User: How can a small protein hold a patch that is largely greasy and aromatic, yet broken up by prolines, exposed backbone and a few positive charges? Burying the grease takes matching shapes, while the polar groups still need partners. The target is a DUF192 domain-containing protein from a Candidatus Woesearchaeota archaeon, and the binder is a 94-residue minibinder.
Target sequence: MAMKNITRKSKLAECAVMCTSPLQKARGLIFRRRIKDEAYLFIFEKEAYVPLHMLFVFFPIDVLYLDGRKKVVEMKECFAPFAFYQPQKKARYVIELPAGTVKISRTRIGDAISF
Starting binder, the first incumbent: SLEELIKAAEELLKIAVEKAVKELKKAKEKGLDDVEVYVGIYVADEDGDPLYAQAHLVKLKNGKITVQNAGSIKVENGKIVVKEFDAKDVKEVR

Predicted starting complex, target first:
């Protein structure tokens, strides 16, 4: 199913890879090749601060943090390999996207995302 | 060899867990709570199917940092065995 920014009427990805289990969340993009038209969607049962690390991920990505209403509450554009990011907002969903997707889709804080 | 790749992966995983713990200590010093990060590593075949995986959940909750097994994939007796979350392996970090 395609992932879309409803607010901007733009596409974020042609499909979403769902990461619901602990193993799926831990795997993420580790040792994968660069993603192209896919989003990695991480689903949490409760809001939490979800720091991200790029240890063993070898390409930059864009990250969206969403609340329980699927609204963007925080973004990290061009998140570099081997970096660590501590978000300032709690999230229910985290979306990892190809680097540059936020810019192309014109996504901003407060936008509604469908998936 | 597969054994050599797994041993290297285990060493890298230790580094990643230590990094996560260090970062969550910083978050604790800033007064944050309800912080969680999944840390893991995979060894896969040419088709991307896992031959070995180990994951940990590093969590800051109620002012305590814990590390727990979040799942693994291993070859046991010639079979791929998948184990998910094991609450018995929770370790508090001092």
């Amino acid at each position: 199913m395609a992932m879309k920014n409803i607010t901007r009427k733009s596409k974020l990805a042609e499909c979403a890879v769902m990461c619901t289990s602990p193993l799926q969340k831990a795997r993420g993009l580790i040792f994968r090749r660069r993603i192209k038209d896919e989003a990695y969607l991480f689903i949490f049962e409760k809001e939490a601060y979800v720091p991200l690390h790029m240890l063993f991920v070898f390409f930059p990505i864009d990250v969206l943090y969403l609340d329980g209403r699927k609204k963007v509450v925080e973004m990290k554009e061009c998140f570099a390999p081997f970096a660590f990011y501590q978000p300032q907002k709690k999230a229910r969903y985290v979306i990892e996207l190809p680097a540059g997707t936020v810019k192309i889709s014109r996504t901003r804080i407060g936008d509604a995302i469908s998936f | 060899s597969l054994e050599e790749l797994i041993k290297a992966a285990e060493e890298l995983l230790k580094i990643a867990v230590e990094k996560a713990v260090k970062e969550l200590k910083k978050a604790k010093e800033k007064g944050l709570d309800d912080v969680e990060v999944y840390v893991g590593i995979y060894v896969a075949d040419e088709d991307g199917d896992p031959l070995y995986a180990q994951a940990h959940l590093v969590k800051l909750k109620n002012g305590k940092i814990t590390v727990q097994n979040a799942g693994s994939i291993k070859v046991e007796n010639g079979k791929i065995v998948v184990k998910e979350f094991d609450a018995k392996d929770v370790k508090e970090v001092r």

Model: One caution applies throughout: the structures and the binding outcomes are all computed, and none has been measured.

User: Start with L12F/E36L/G40D. What do those binder residues do beforehand?

Model: Leu12, on the first helix, lies against target Phe56. Glu36, on the first strand, rests on target Ala48 and pairs backbone to backbone with target Tyr49. Gly40 just grazes Ala26 and Ile30. The variant scores far below the incumbent, which stays. No reliable placement emerges, so the contacts cannot say which mutation hurts; a charged Asp40 near greasy residues is one suspect.

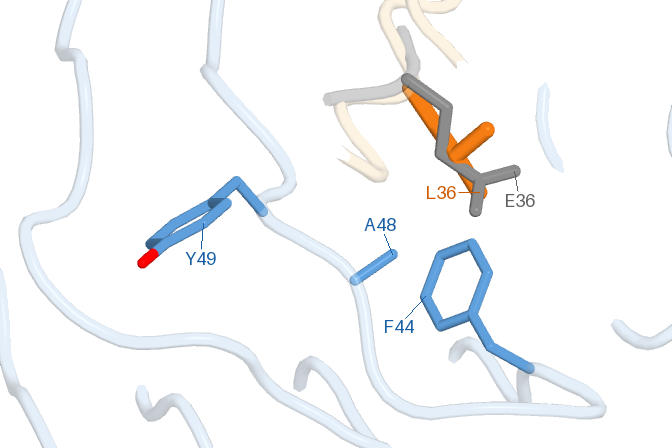
Close-up of E36L, old side chain gray and new one orange, with target residues Phe44, Ala48 and Tyr49 in blue. Throughout, dashed lines are the polar contacts of just the one model drawn; the text follows the consensus of the predictions, so the two can differ.

User: Next, E23K/A55M on the same incumbent?

Model: Glu23, on the first helix, leans on target Phe84, and Ala55, on the second strand, brushes Leu23 and Ala26. Computed binding goes down sharply, and the incumbent is kept. The new side chains have no dependable position. One mutation reverses a charge and the other adds bulk, and the two effects can't be separated.

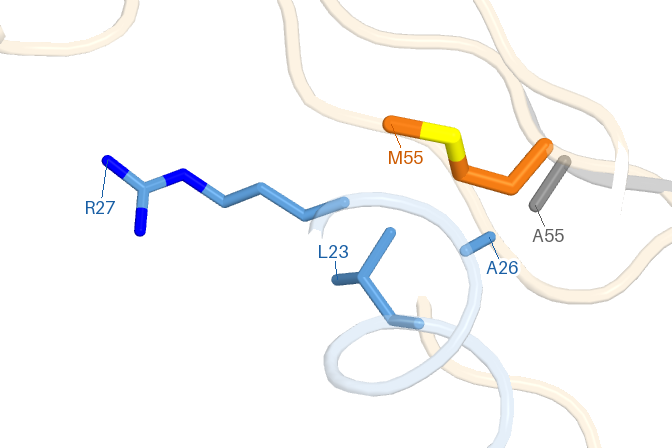
Close-up of A55M, with target residues Leu23, Ala26 and Arg27.

User: And D33E alone, in the loop before the first strand?

Model: Asp33 only skims target Tyr49 and Lys90. Predicted affinity is essentially unchanged, so the incumbent remains. Glu33 skims the same two residues, while binder Tyr42 picks up a hydrogen bond to target Arg27. Keeping the negative charge at a lightly used position probably explains the small effect.

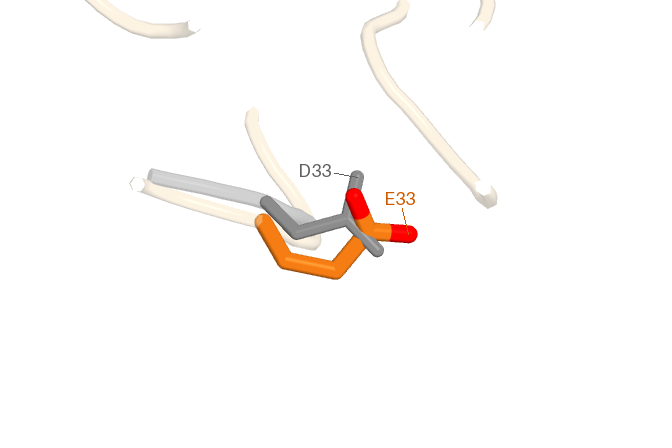
Close-up of D33E, where no target residue is close enough to be drawn.

User: What about V35I, which adds a single methylene group?

Model: Val35 sits on the first strand, against target Tyr49 and Pro51. The variant is inferior by the score, and the incumbent holds. Ile35 can't be placed with confidence, but the added bulk may be more than this spot accommodates.

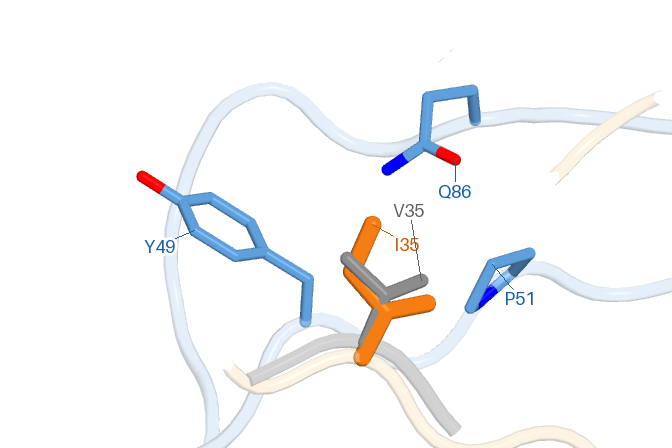
Close-up of V35I, with target residues Tyr49, Pro51 and Gln86.

User: Two residues along the same strand, V37F?

Model: Val37 touches only target Pro51. With Phe there, the variant scores above the incumbent and replaces it. Phe37 reaches Pro51, Leu52, His53 and Phe84, although Tyr38 loses a backbone hydrogen bond to His53 and Glu84 loses its contact with Leu23. The larger aromatic ring likely pays for those losses by covering more greasy surface.

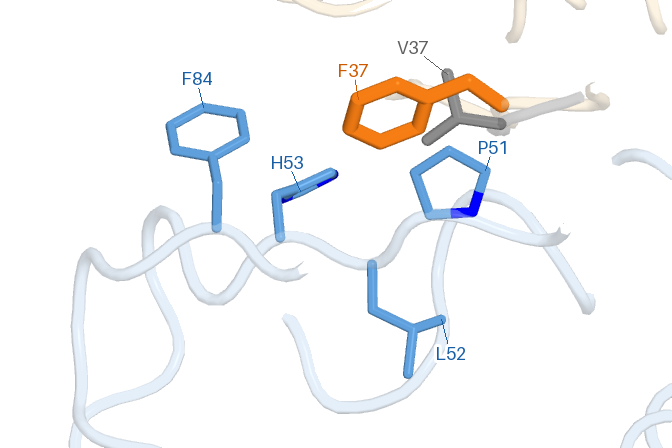
Close-up of V37F, with target residues Pro51, Leu52, His53 and Phe84.

User: With Phe37 in place, consider A27V/V82F/E84M.

Model: All three start with light contacts: Ala27 with target Gln86, Val82 with Leu23, and Glu84 with Ser21 and Leu23. Predicted affinity is much lower, and the Phe37 design stays the incumbent. The model gives no trustworthy pose. All three mutations add greasy bulk, which may crowd the edges, but no single one can be blamed.

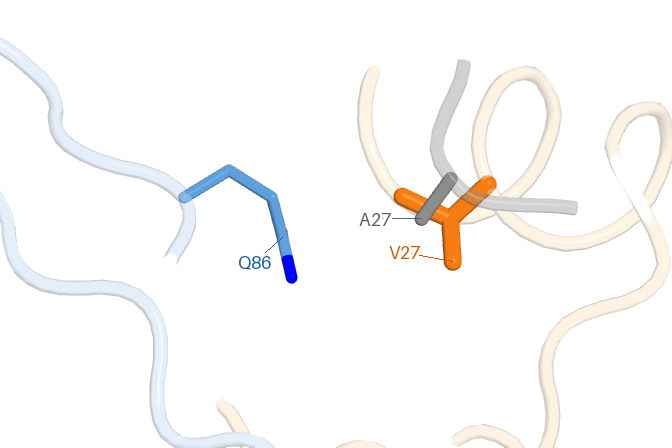
Close-up of A27V, with target residue Gln86.

User: Now E36L again, this time as E36L/F85K/D86P?

Model: Glu36 still rests on target Ala48 and pairs with the backbone of Tyr49; Phe85 and Asp86, in a loop, have no steady contact with the target. Computed binding goes up, and all three mutations carry forward. Leu36 keeps the backbone pairing and now covers Phe44 as well as Ala48. Swapping a charge for a greasy side chain suits those neighbors, though Lys85 and Pro86 may contribute indirectly.

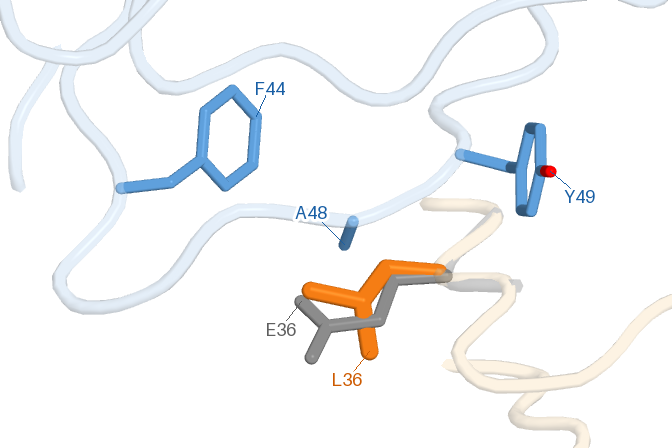
Close-up of E36L, with target residues Phe44, Ala48 and Tyr49.

User: Would a still larger aromatic work at position 37, as in F37W?

Model: Phe37 covers target Pro51, Leu52, His53 and Phe84. The Trp variant scores far below the incumbent, so Phe37 stays. Trp37 keeps three of those contacts but loses Leu52, and Ile41 comes away from Phe56, while Tyr42 gains a hydrogen bond to the backbone of Leu23. The wider side chain is probably too big for this space.

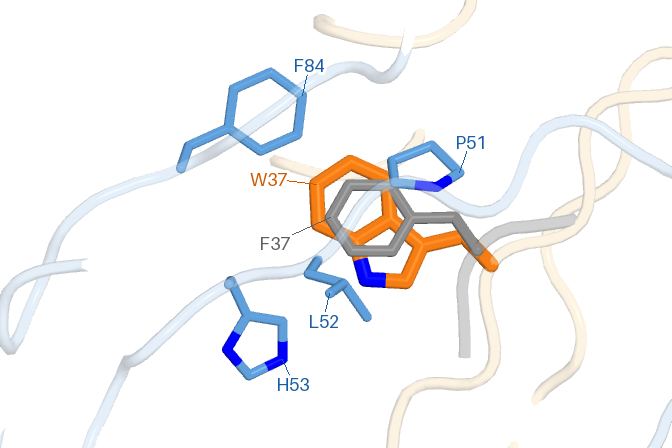
Close-up of F37W, with target residues Pro51, Leu52, His53 and Phe84.

User: V35M/L36Y/I41L/S72V changes four positions at once. What is at stake?

Model: Val35 meets target Tyr49 and Pro51, Leu36 meets Phe44 and Ala48, Ile41 meets Phe56, and Ser72 grazes Leu23. The variant is inferior by a wide margin, and nothing is carried forward. Met35 adds Gln86, Tyr36 loses Phe44 but keeps its backbone pairing, and Glu84 regains Leu23; positions 41 and 72 look much as before. These modest shifts don't account for so large a drop.

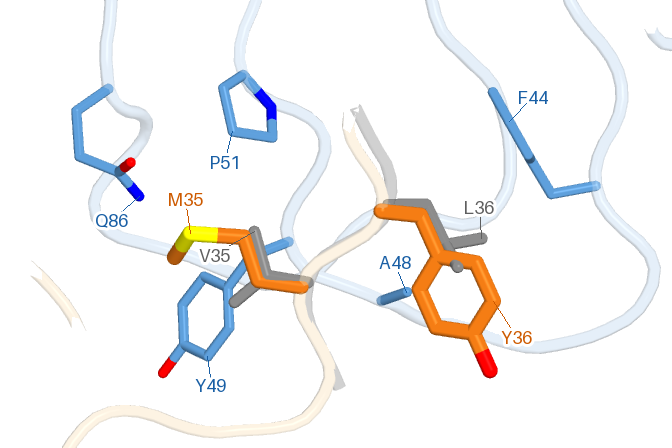
Close-up of L36Y and V35M, with target residues Phe44, Ala48, Tyr49, Pro51 and Gln86.

User: A16R/L24S/G40D/A70M, then?

Model: On the first helix, Ala16 skims target Leu55 and Leu24 skims Pro51. Gly40 skims Ala26 and Ile30, while Ala70, on the third strand, sits firmly on Pro22. Predicted affinity falls a long way, leaving the incumbent in place. There is no dependable pose to interpret. Putting charged or polar groups beside greasy residues is a plausible problem, but the cause stays unassigned.

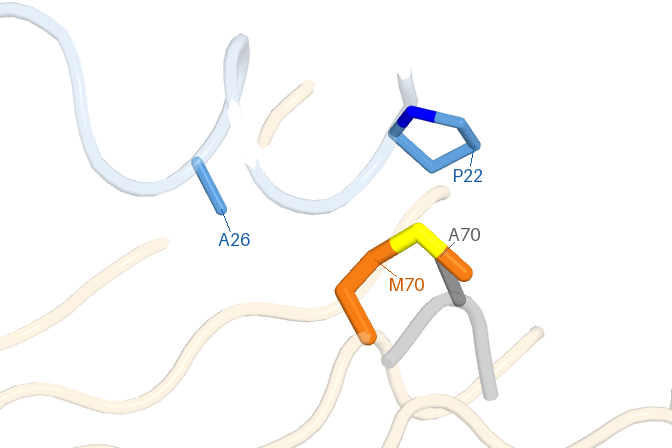
Close-up of A70M, with target residues Pro22 and Ala26.

User: What of E23K/L24Y/A70L/E84F?

Model: Glu23 lies against target Phe84, Leu24 skims Pro51, Ala70 sits on Pro22, and Glu84 brushes Ser21, Pro22 and Leu23. Computed binding drops heavily, and the incumbent survives. Again the placement is unreliable. Three of the new side chains are bulkier and the fourth flips a charge, so either kind of change could be responsible.

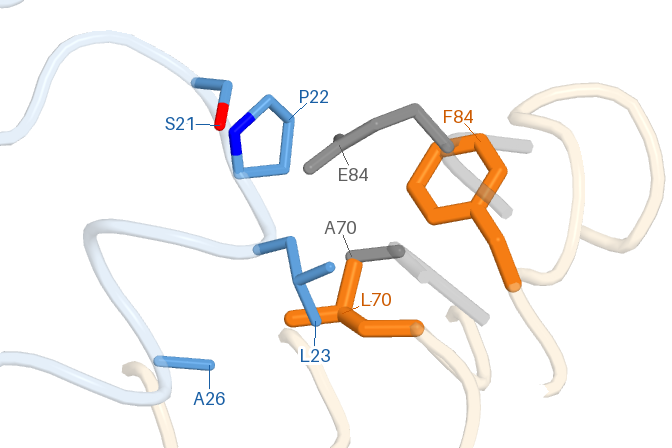
Close-up of A70L and E84F, with target residues Ser21, Pro22, Leu23 and Ala26.

User: A greasy option on the helix: A16L/Q54E?

Model: Ala16 barely reaches target Leu55, and Gln54, on the second strand, has no steady contact. The variant is superior by the score and becomes the incumbent. Leu16 now sits squarely against Leu55, while Ile73 gives up Leu23. Better greasy contact at position 16 is the likely benefit; Glu54 still touches nothing, but its share is untested.

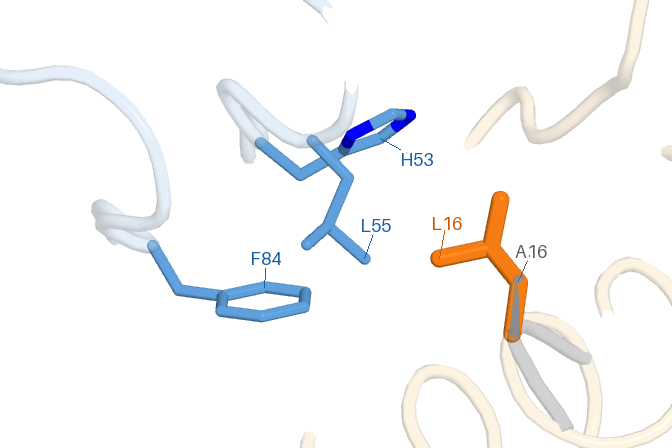
Close-up of A16L, with target residues His53, Leu55 and Phe84.

User: And L16A/L36I, which shortens one side chain and reshapes another?

Model: Leu16 holds target Leu55, and Leu36 covers Phe44 and Ala48. The pair scores below the incumbent, which is retained. Ala16 only grazes Leu55, and Ile36 loses Phe44 while keeping the backbone pairing with Tyr49. Contact with Phe84 passes from Lys19 to Glu23. Lost greasy contact fits the decline, but its split between the two positions is unknown.

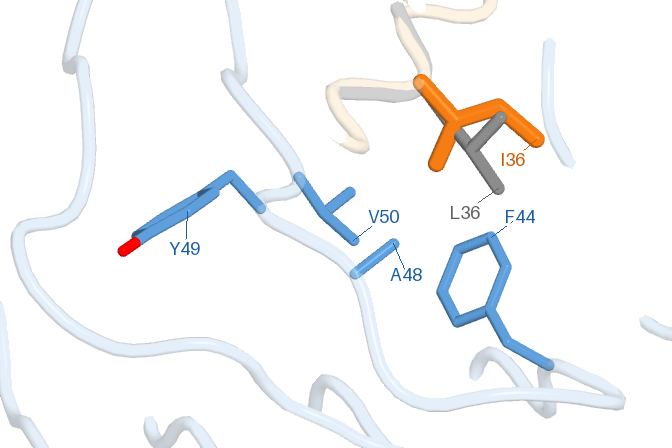
Close-up of L36I, with target residues Phe44, Ala48, Tyr49 and Val50.

User: Try a polar residue there: L16S/A27Q?

Model: Leu16 again starts against target Leu55, and Ala27 near Gln86. Predicted affinity is lower, so Leu16 and Ala27 stay. Ser16 only skims Leu55, whereas Gln27 gains a firm contact with Gln86. Phe37 loses Leu52, and Phe84 is again touched by Glu23 instead of Lys19. Small, polar Ser is probably a poor match for Leu55, and the gain at Gln86 doesn't make up the difference.

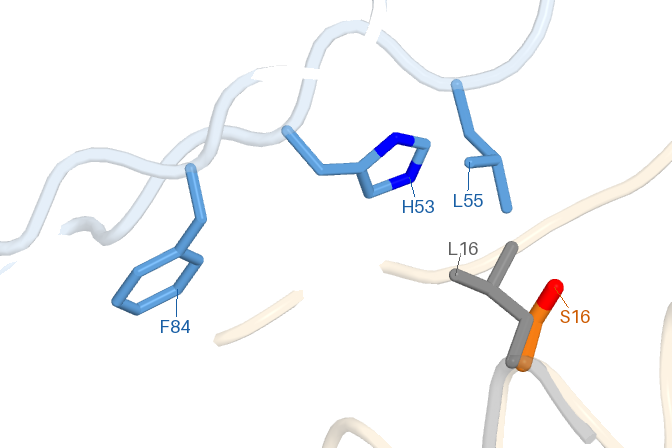
Close-up of L16S, with target residues His53, Leu55 and Phe84.

User: How about L24R/V35M?

Model: Leu24 skims target Pro51, and Val35 lies on Tyr49 and Pro51. The variant lands far below the incumbent by the score and is dropped. With no confident arrangement, the evidence is thin; a long, charged Arg beside a proline may be unwelcome, but Met35 could matter equally.

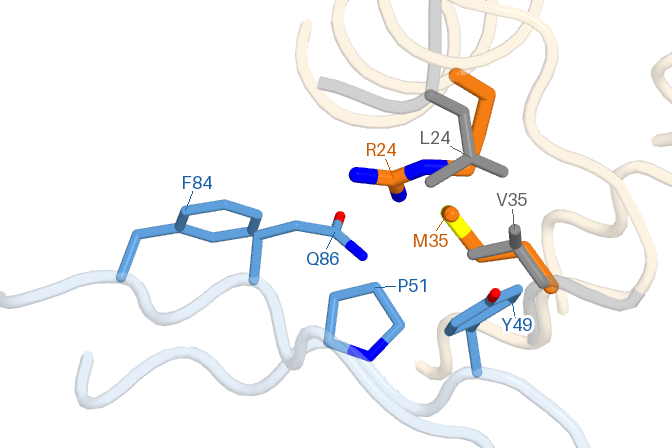
Close-up of V35M and L24R, with target residues Tyr49, Pro51, Phe84 and Gln86.

User: L16V/F37Q/A55L/E84S touches several contact positions. What happens?

Model: Leu16 holds target Leu55, Phe37 covers Pro51, Leu52, His53 and Phe84, Ala55 sits on Leu23, and Glu84 brushes Ser21, Pro22 and Leu23. Computed binding goes down steeply, and the incumbent stands. The pose is not reliable. Replacing an aromatic ring with polar Gln37 is a likely contributor, though not an isolated one.

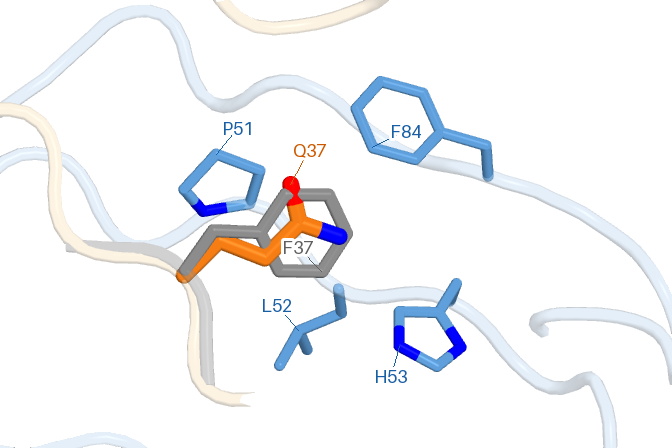
Close-up of F37Q, with target residues Pro51, Leu52, His53 and Phe84.

User: Then L12W/V17I/K22E/L32K?

Model: Leu12 lies on target Phe56 and Leu32, in a loop, on Tyr49; Val17 and Lys22 have no steady contact. The variant scores above the incumbent and takes its place. Trp12 stays on Phe56, and Lys32 keeps Tyr49 while adding a hydrogen bond to the backbone of Pro87. Glu23 gains contact with Phe84 and hydrogen bonds to Gln86. The added polar contacts may help, but the four mutations can't be ranked.

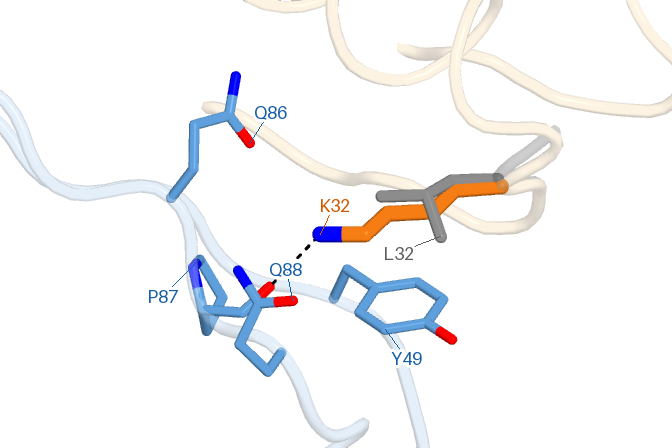
Close-up of L32K, with target residues Tyr49, Gln86, Pro87 and Gln88.

User: Finally, E23L, now that Glu23 is so engaged?

Model: Glu23 touches target Phe84 and hydrogen-bonds to Gln86 through both its backbone and its side chain. Predicted affinity is about level, so the incumbent keeps its place. Leu23 loses those hydrogen bonds but covers both Phe84 and Gln86, and Leu16 gains His53. Greasy contact seems to offset the lost polar contact.

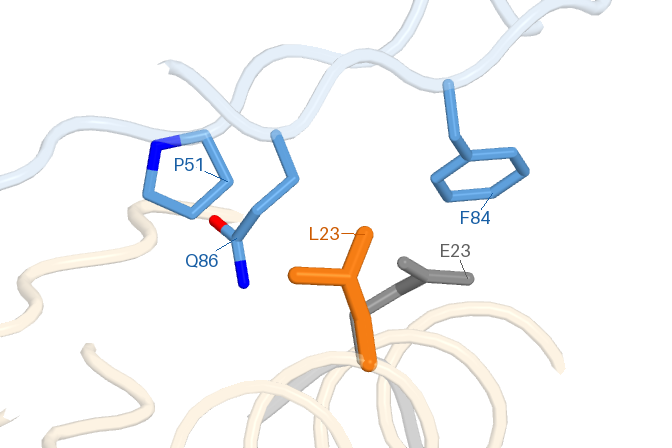
Close-up of E23L, with target residues Pro51, Phe84 and Gln86.

User: Which design is the overall best?

Model: It is the incumbent from L12W/V17I/K22E/L32K, with Glu23 kept, and it scores far above the starting design.
Final binder: SLEELIKAAEEWLKILIEKAVEELKKAKEKGKDDVLFYVGIYVADEDGDPLYAEAHLVKLKNGKITVQNAGSIKVENGKIVVKEKPAKDVKEVR

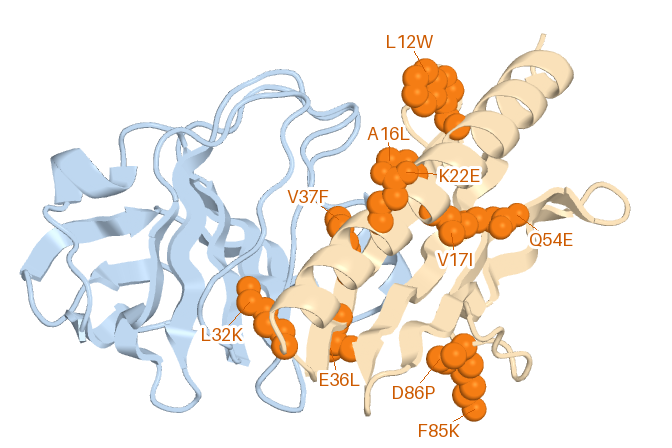
The whole final complex, target pale blue and binder pale orange, with side chains that differ from the start as orange spheres.

User: So what does this target want from a binder?

Model: The predictions favor a first strand that pairs with the backbone of target Tyr49 and presents well-sized greasy side chains. Position 37 gives the clearest lesson: Phe beats both Val and Trp in single changes. Position 35 favors compact Val; Ile alone is worse, and Met appears only in losing combinations. Leu looks best at 36, where Ile and Tyr both lose Phe44, though always alongside other mutations.

On the helix, position 16 appears to want Leu against target Leu55, since Ala and Ser make weaker contact in poorer variants. Trp12 suits Phe56 in the best design, but its own effect is untested. Position 23 accepts Glu or Leu about equally, while Lys occurs only in failed combinations.

At the polar edge, Lys32 can reach the backbone of Pro87, and Asp34, never varied, forms a salt bridge with Lys90. Asp and Glu are interchangeable at 33. It seems prudent to keep Ala at 55 and 70, Gly at 40 and Leu at 24, because every combination that changes them does far worse, even though none proves which mutation is to blame. Above all, match size as well as greasiness: more bulk is not automatically better.